Designing a minibinder against Leptospira toxin PIN

The target is toxin PIN from Leptospira: MKFFIDAQLPRSLVELFKKKKIEALHVEDLPNGNKTSDSEIVKYCDSNQYILVTKDFDFLDSFLLRKNPARLLIITTGNIKNRELLMLFDQFLSIIVEEFNHENWIEISNEGLIIHSDK

The starting minibinder is: NVKREIFKIYMEGYKLIVVLEEETLNLHVKRADAPDTDILVTVVLMKEDVTPKTIENAIKVGLQKAKELEQ

Predicted structure:
Amino acid sequence: MKFFIDAQLPRSLVELFKKKKIEALHVEDLPNGNKTSDSEIVKYCDSNQYILVTKDFDFLDSFLLRKNPARLLIITTGNIKNRELLMLFDQFLSIIVEEFNHENWIEISNEGLIIHSDK
Amino acid sequence: NVKREIFKIYMEGYKLIVVLEEETLNLHVKRADAPDTDILVTVVLMKEDVTPKTIENAIKVGLQKAKELEQ
Repeated sequence: MKFFIDAQLPRSLVELFKKKKIEALHVEDLPNGNKTSDSEIVKYCDSNQYILVTKDFDFLDSFLLRKNPARLLIITTGNIKNRELLMLFDQFLSIIVEEFNHENWIEISNEGLIIHSDK
Repeated sequence: NVKREIFKIYMEGYKLIVVLEEETLNLHVKRADAPDTDILVTVVLMKEDVTPKTIENAIKVGLQKAKELEQ
């Protein structure tokens, strides 16, 4: 199971995933880095079975309207410190990984981890 | 008997099934008239974060998200 981390999120998330033995990359690792377009990000994730991790609602809109990216982890906490974000991921990542075996849309929110289930 | 305290709440045409598990509280939201296996949304809280206020907030967001899924 592999996670793709968008430009608005800290690179230190890659290190947290790595410590938990979960494959992740940051958009900076692509040839165009942070200049990689939204359509290229979605194509890359779906072609390579990455779960897109983002704060950007444009990707949520694309997921809801077009079903791409195929799997989305959306962060809706607003502006929080990187330390607080890392603590949320440290707390929930094992549950997130388990749920993405059969779900496609998970949200990290100020109200908890939200798992959306398709029929 | 593990994950065995289950609370059921009926609100606004939905059934909320609250399950206490080993480390988490799981709040499942489904249509009241659907089978219990047809969950729309699950809100997960770590047990150390469970308070009357955080449960109230989880109920509100669970209902809001379930309504959004139904167009």

All structures and binding outcomes here are computed predictions that only experiments could confirm.

Problem: The starting design, our first incumbent, has no reliable placement on the target. What does R31K do in the binder's second strand?

Solution: The variant scores level with the incumbent and is not kept. It trades one long, positive side chain for another, and the placement stays uncertain.

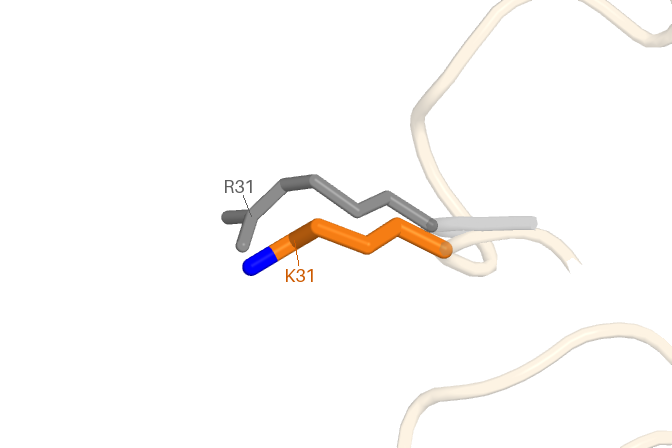
R31K, with the old side chain gray and the new one orange; target residues, blue in close-ups, are too distant to appear here. Throughout, dashed lines are the polar contacts of just the one model drawn; the discussion ignores those that don't recur across predictions.

Problem: Binder residues Val61 and Leu69, in the second helix, have no assignable partners. How do V61H and L69W fare together?

Solution: They score below the incumbent and are dropped. Both replace aliphatic groups with larger rings, but without a trustworthy complex, contacts cannot explain the loss.

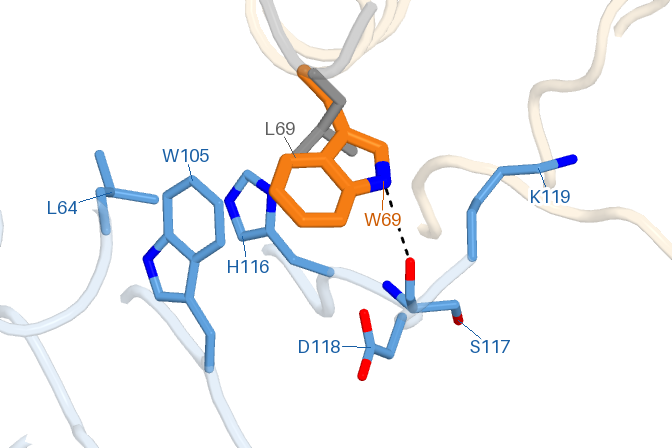
L69W near target residues including Trp105, His116 and Ser117.

Problem: L45A shrinks a side chain in the binder's third strand, and A58M enlarges one in its second helix. Neither original residue has defined target contacts. What follows?

Solution: This pair also scores below the incumbent and is discarded. Docking remains unresolved, and the two effects cannot be separated.

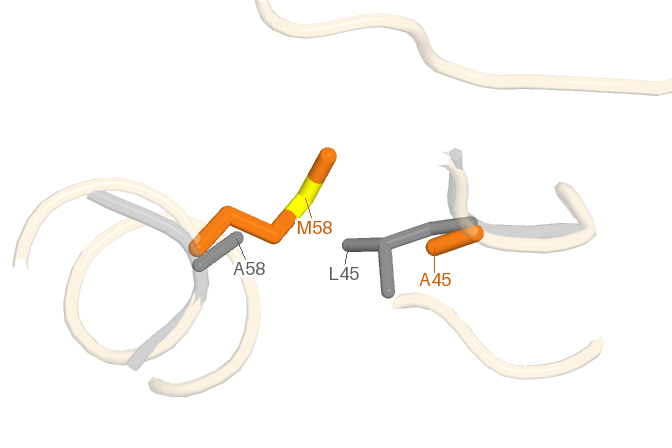
L45A and A58M, with the old binder overlaid on the new pose.

Problem: The binder's third strand also holds Val41 and Thr42, whose partners are likewise undetermined. What comes of V41A with T42Y?

Solution: The variant scores below the incumbent, still lacks a dependable pose, and is set aside. Both mutations remove beta-branched residues, which favor strands, so this strand may be less stable.

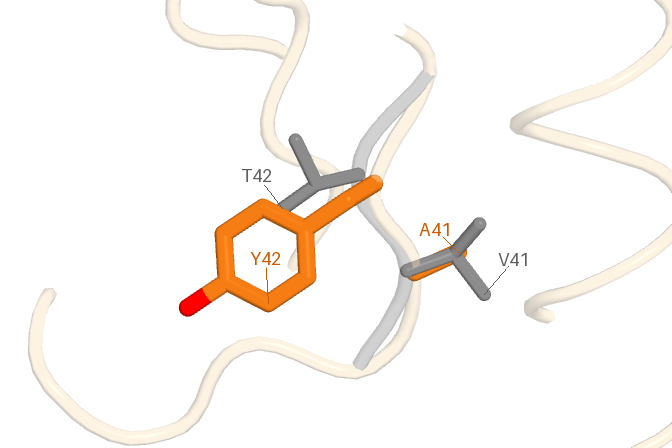
V41A and T42Y, with the old binder superposed on the new pose.

Problem: On the same strand, still without contacts to go by, what do T42M and M46I do?

Solution: Together they score below the incumbent, so neither is kept. No convincing interface emerges to show why.

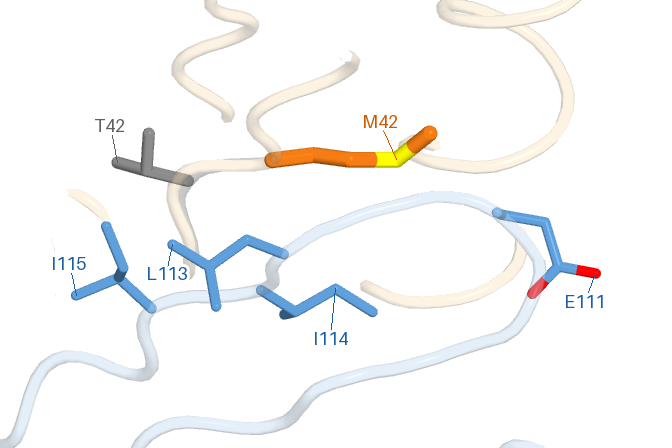
T42M with target residues Glu111, Leu113, Ile114 and Ile115.

Problem: Glu21 lies in a binder loop, with no established target partner. What happens when E21R reverses its charge?

Solution: The variant scores far above the incumbent and replaces it. The complex is now confidently modelled, with the binder's third strand pairing along target Leu113 to Ile115. Yet Arg21 makes no consistent target contact. Its effect is presumably indirect, perhaps through the binder's fold or overall charge.

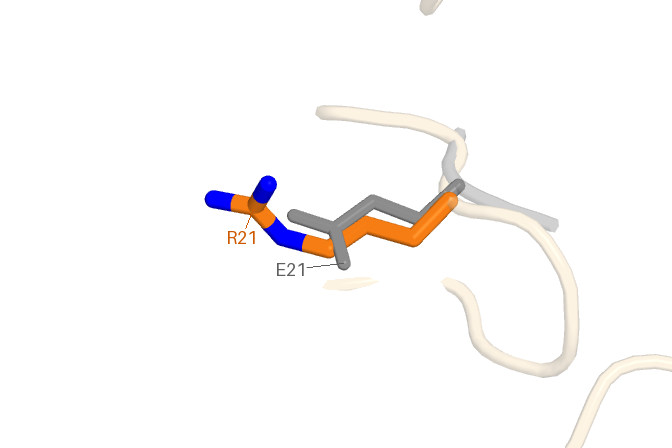
E21R, with no target residue close enough to draw.

Problem: Binder Val44, in the third strand, shares a backbone hydrogen bond with target Leu113 and rests against that residue. How does V44T fare?

Solution: It scores far below the incumbent and is rejected. The binder no longer docks reliably. Threonine has nearly valine's shape but swaps a methyl for a hydroxyl, suggesting that the spot beside Leu113 needs a nonpolar group.

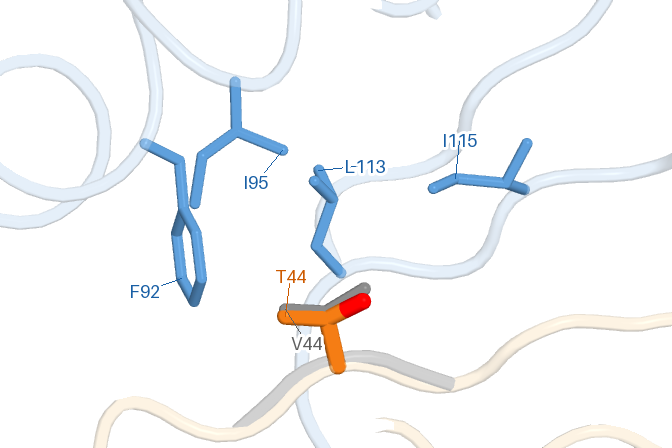
V44T overlaid on the earlier pose, with target Phe92, Ile95, Leu113 and Ile115.

Problem: Binder loop residue Glu48 grazes target Gln91, while binder Val61 leans on target Glu111 and Ile114. What do E48Q and V61L achieve?

Solution: The variant roughly ties with the incumbent, which stays. Gln48 still grazes Gln91, and Leu61 keeps Ile114 but loses Glu111. Binder Leu40 gains contact with target Lys119, so small gains and losses may cancel.

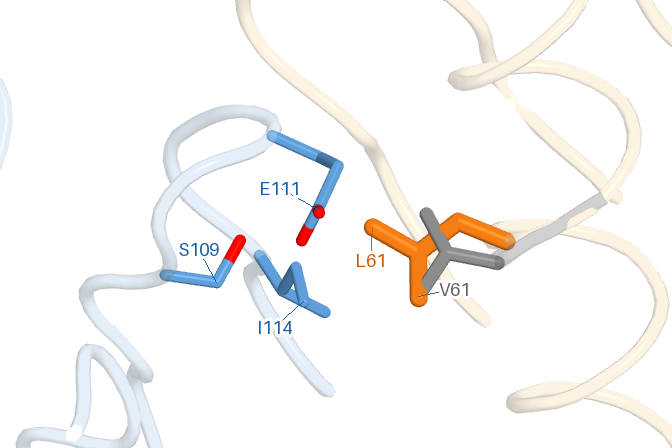
V61L beside target Ser109, Glu111 and Ile114.

Problem: Val43, in the binder's third strand, only brushes target Glu111, Leu113 and Ile114. What if V43I accompanies V61L?

Solution: This combination scores above the incumbent, and both mutations carry forward. Ile43 and Leu61 each sit against Ile114. Isoleucine's extra carbon probably fills space there while keeping a strand-friendly shape. Since V61L brought no gain alongside E48Q, V43I is the likelier contributor, though it is not tested alone.

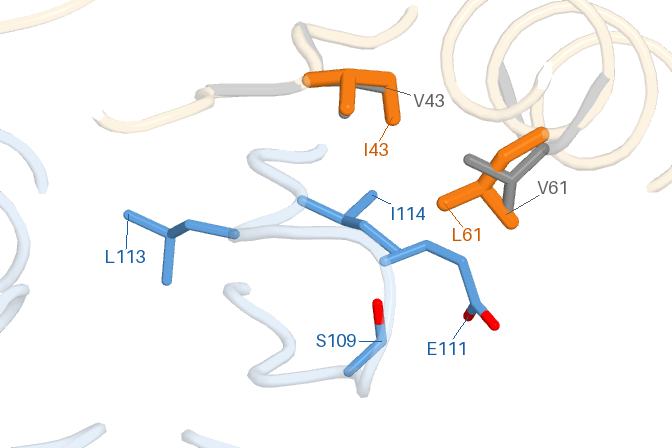
V43I and V61L with target Ser109, Glu111, Leu113 and Ile114.

Problem: Lys30, in the binder's second strand, has no persistent contact with the target. What is the effect of K30P?

Solution: The variant scores far below the incumbent, loses its defined placement, and is dropped. Proline lacks a backbone amide hydrogen and restricts backbone angles, so it probably disrupts the sheet supporting the binding strand.

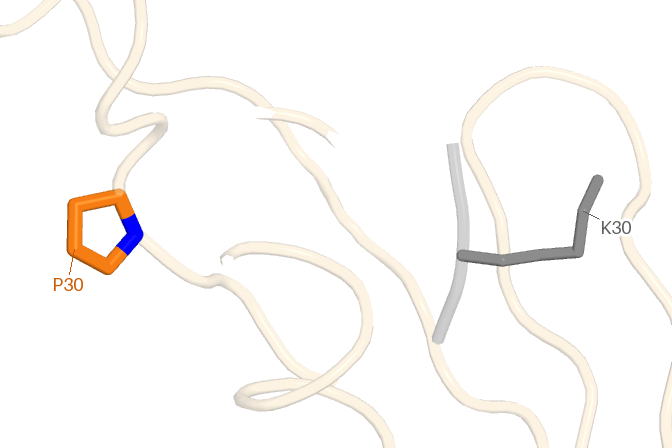
K30P overlaid on the earlier pose, with no target residue nearby.

Problem: Binder Thr42 forms a backbone hydrogen bond with target Ile115. Lys65, in the binder's second helix, makes a salt bridge to target Glu107 and lies against Ile114. How do T42L and K65L fare?

Solution: The pair scores far below the incumbent and is discarded. No reliable pose remains. Leucine cannot replace the salt bridge and favors strands less than threonine does, so either mutation could be responsible.

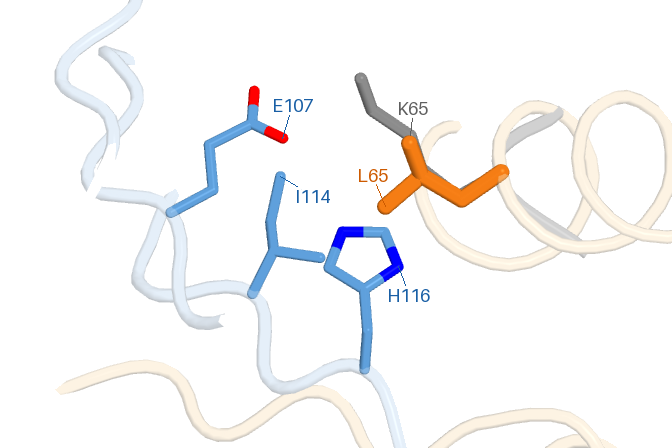
K65L overlaid on the earlier pose, with target Glu107, Ile114 and His116.

Problem: Arg4, in the binder's first helix, has no regular target partner, and binder Leu45 skims target Glu111 and Gly112. What do R4K and L45M change?

Solution: The variant scores about even with the incumbent and is not adopted. Lys4 remains unengaged, Met45 skims only Glu111, and binder Leu61 picks up contact with Glu111. These conservative swaps seem too peripheral to matter.

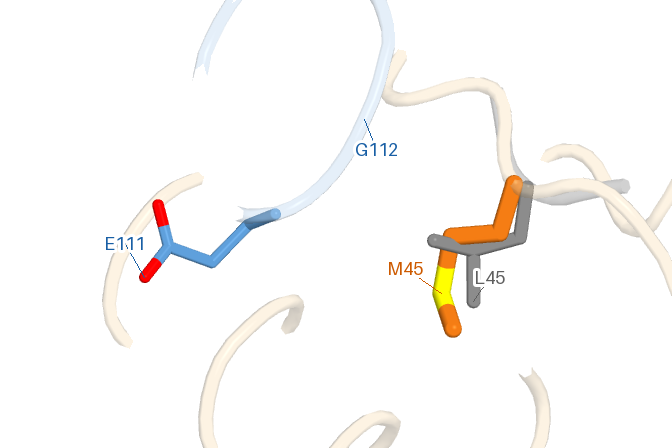
L45M beside target Glu111 and Gly112.

Problem: Binder Val41 rests on target His116, and binder Ile43 on target Ile114. What results from V41A with I43M?

Solution: They score far below the incumbent and are rejected. Docking becomes uncertain. Alanine offers less surface, methionine is more flexible, and neither is beta-branched, so both packing and strand shape may suffer.

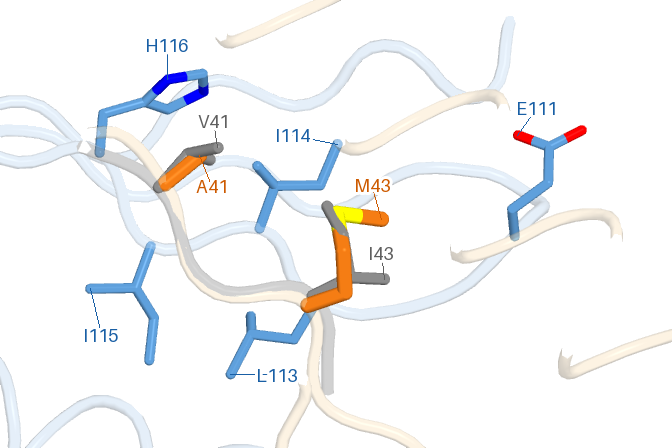
V41A and I43M with target residues including Ile114 and His116.

Problem: Thr54, in the binder's second helix, makes no lasting target contact. How does T54S fare?

Solution: It scores below the incumbent and is not kept. Ser54, smaller by a methyl group, also has no target partner, so the contacts leave this result unexplained.

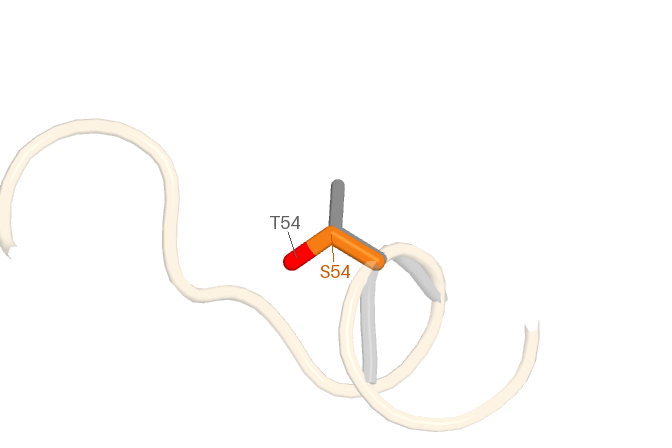
T54S, with no target residue in drawing range.

Problem: Binder Val41 lies against target His116. What does V41I do?

Solution: Scoring above the incumbent, this variant takes its place. Ile41 keeps the His116 contact, and neighboring Thr42 now also nestles against target Ile115. A larger side chain that retains beta-branching may seat the strand more snugly.

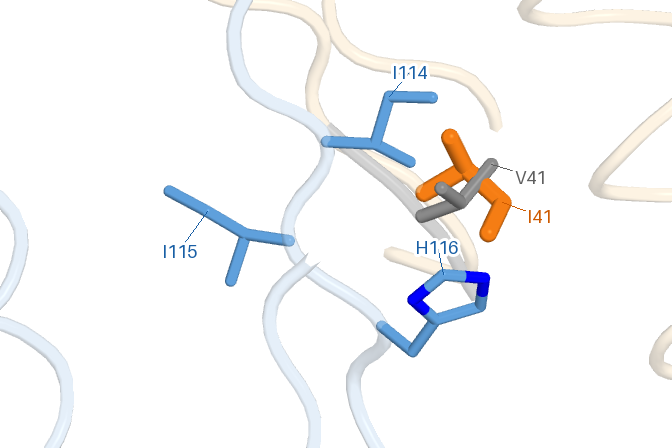
V41I with target Ile114, Ile115 and His116.

Problem: Met11, in the binder's first helix, does not consistently touch the target. What follows from M11K?

Solution: The variant scores above the incumbent and is adopted. Lys11 gains no stable target contact. A charged residue may suit this part of the helix better, but the interface offers no explanation.

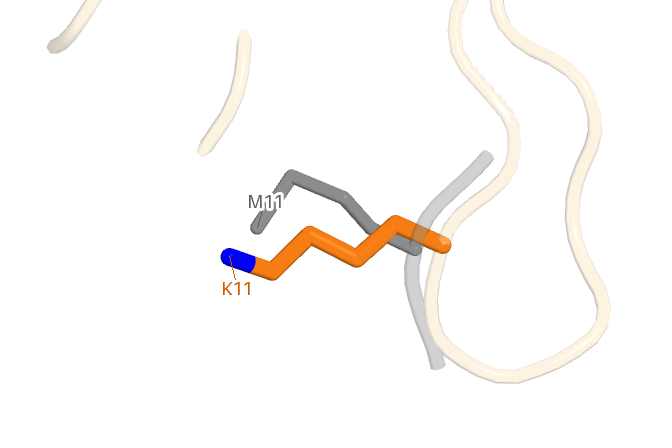
M11K, with no target residue near enough to show.

Problem: Leu69, near the end of the binder's second helix, presses against target Trp105. What happens with L69A?

Solution: It scores above the incumbent and carries forward. Ala69 has no lasting target contact, so the Trp105 interaction appears dispensable. Alanine favors helices, and its small size may let the rest of the interface settle.

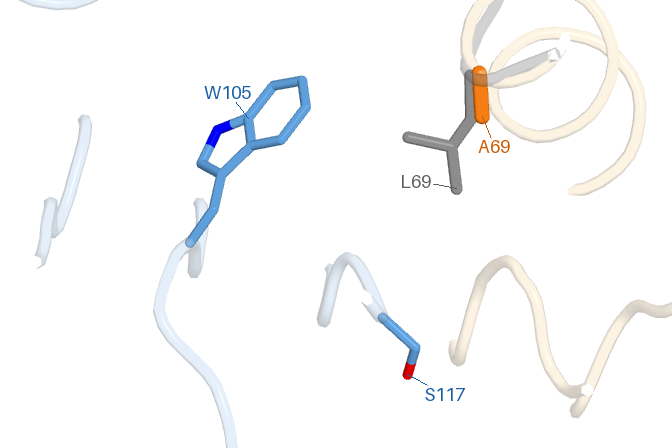
L69A with target Trp105 and Ser117.

Problem: Neither Lys3, in the binder's first helix, nor binder Thr54 has a regular target partner. How do K3E and T54S fare together?

Solution: The pair scores above the incumbent, and both are kept. Neither new residue engages the target. Glutamate near a helix's amino terminus can stabilize it, and T54S alone lost earlier, which points toward K3E. However, the background has since changed, so the credit is uncertain.

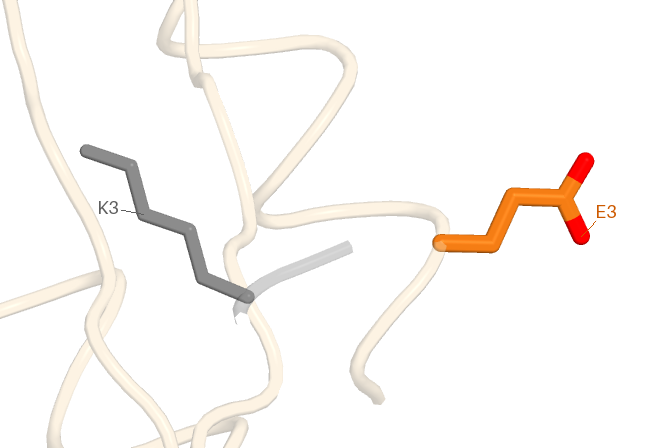
K3E, with the old binder overlaid on the new pose.

Problem: Binder loop residue Ile39 lightly touches target Ser117 and Lys119, while binder Val44 holds target Leu113 through packing and a backbone hydrogen bond. What do I39G and V44Q do?

Solution: The variant scores far below the incumbent and is dropped. The binder adopts a different pose, in which neither new residue keeps a target contact. A polar residue at position 44 may again be the trouble, although glycine could also loosen the entry to the strand.

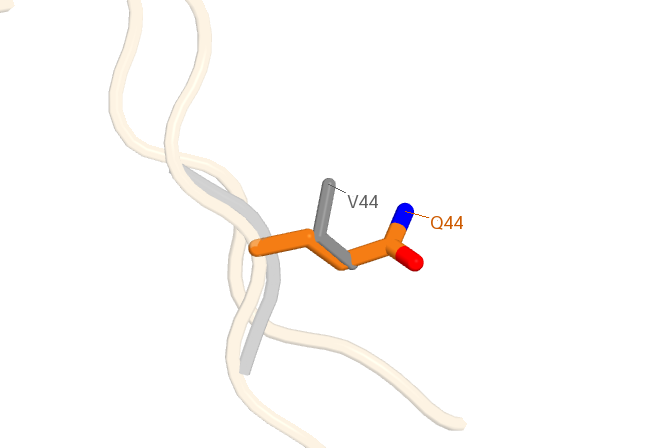
V44Q, with the old binder superposed on the new pose.

The best design carries K3E, M11K, E21R, V41I, V43I, T54S, V61L and L69A. It scores far above the start and has a confidently predicted interface.

Its sequence is: NVEREIFKIYKEGYKLIVVLREETLNLHVKRADAPDTDILITIVLMKEDVTPKSIENAIKLGLQKAKEAEQ

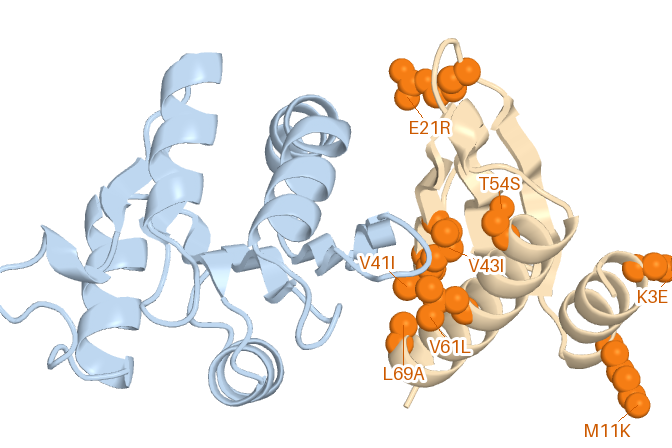
The final complex, with the target pale blue, the binder pale orange and side chains that differ from the start as orange spheres.

The predictions favor a binder that lays a strand alongside the target's own, with backbone hydrogen bonds from binder Leu40, Thr42 and Val44 to target Ser117, Ile115 and Leu113, respectively. Beta-branched side chains suit the middle of this binder strand: isoleucine at 41 against target His116, threonine at 42 against Ile115, isoleucine at 43 against Ile114, and nonpolar valine at 44 against Leu113. Binder Met46 extends the packing to target Gln91 and Phe92.

From the binder's second helix, the favored arrangement covers target Ile114 with an aliphatic residue at 61 and a lysine at 65, whose positive tip pairs with target Glu107. Alanine is preferred to leucine at 69. Away from the interface, the predictions favor binder Arg21 strongly and Lys11 as well, for reasons the contacts do not reveal.

For predicted binding, avoid a polar side chain at binder position 44 and proline in the supporting strand. Removing beta-branching at 41 to 43 or the charge at 65 also looks unfavorable, though that evidence comes only from paired mutations.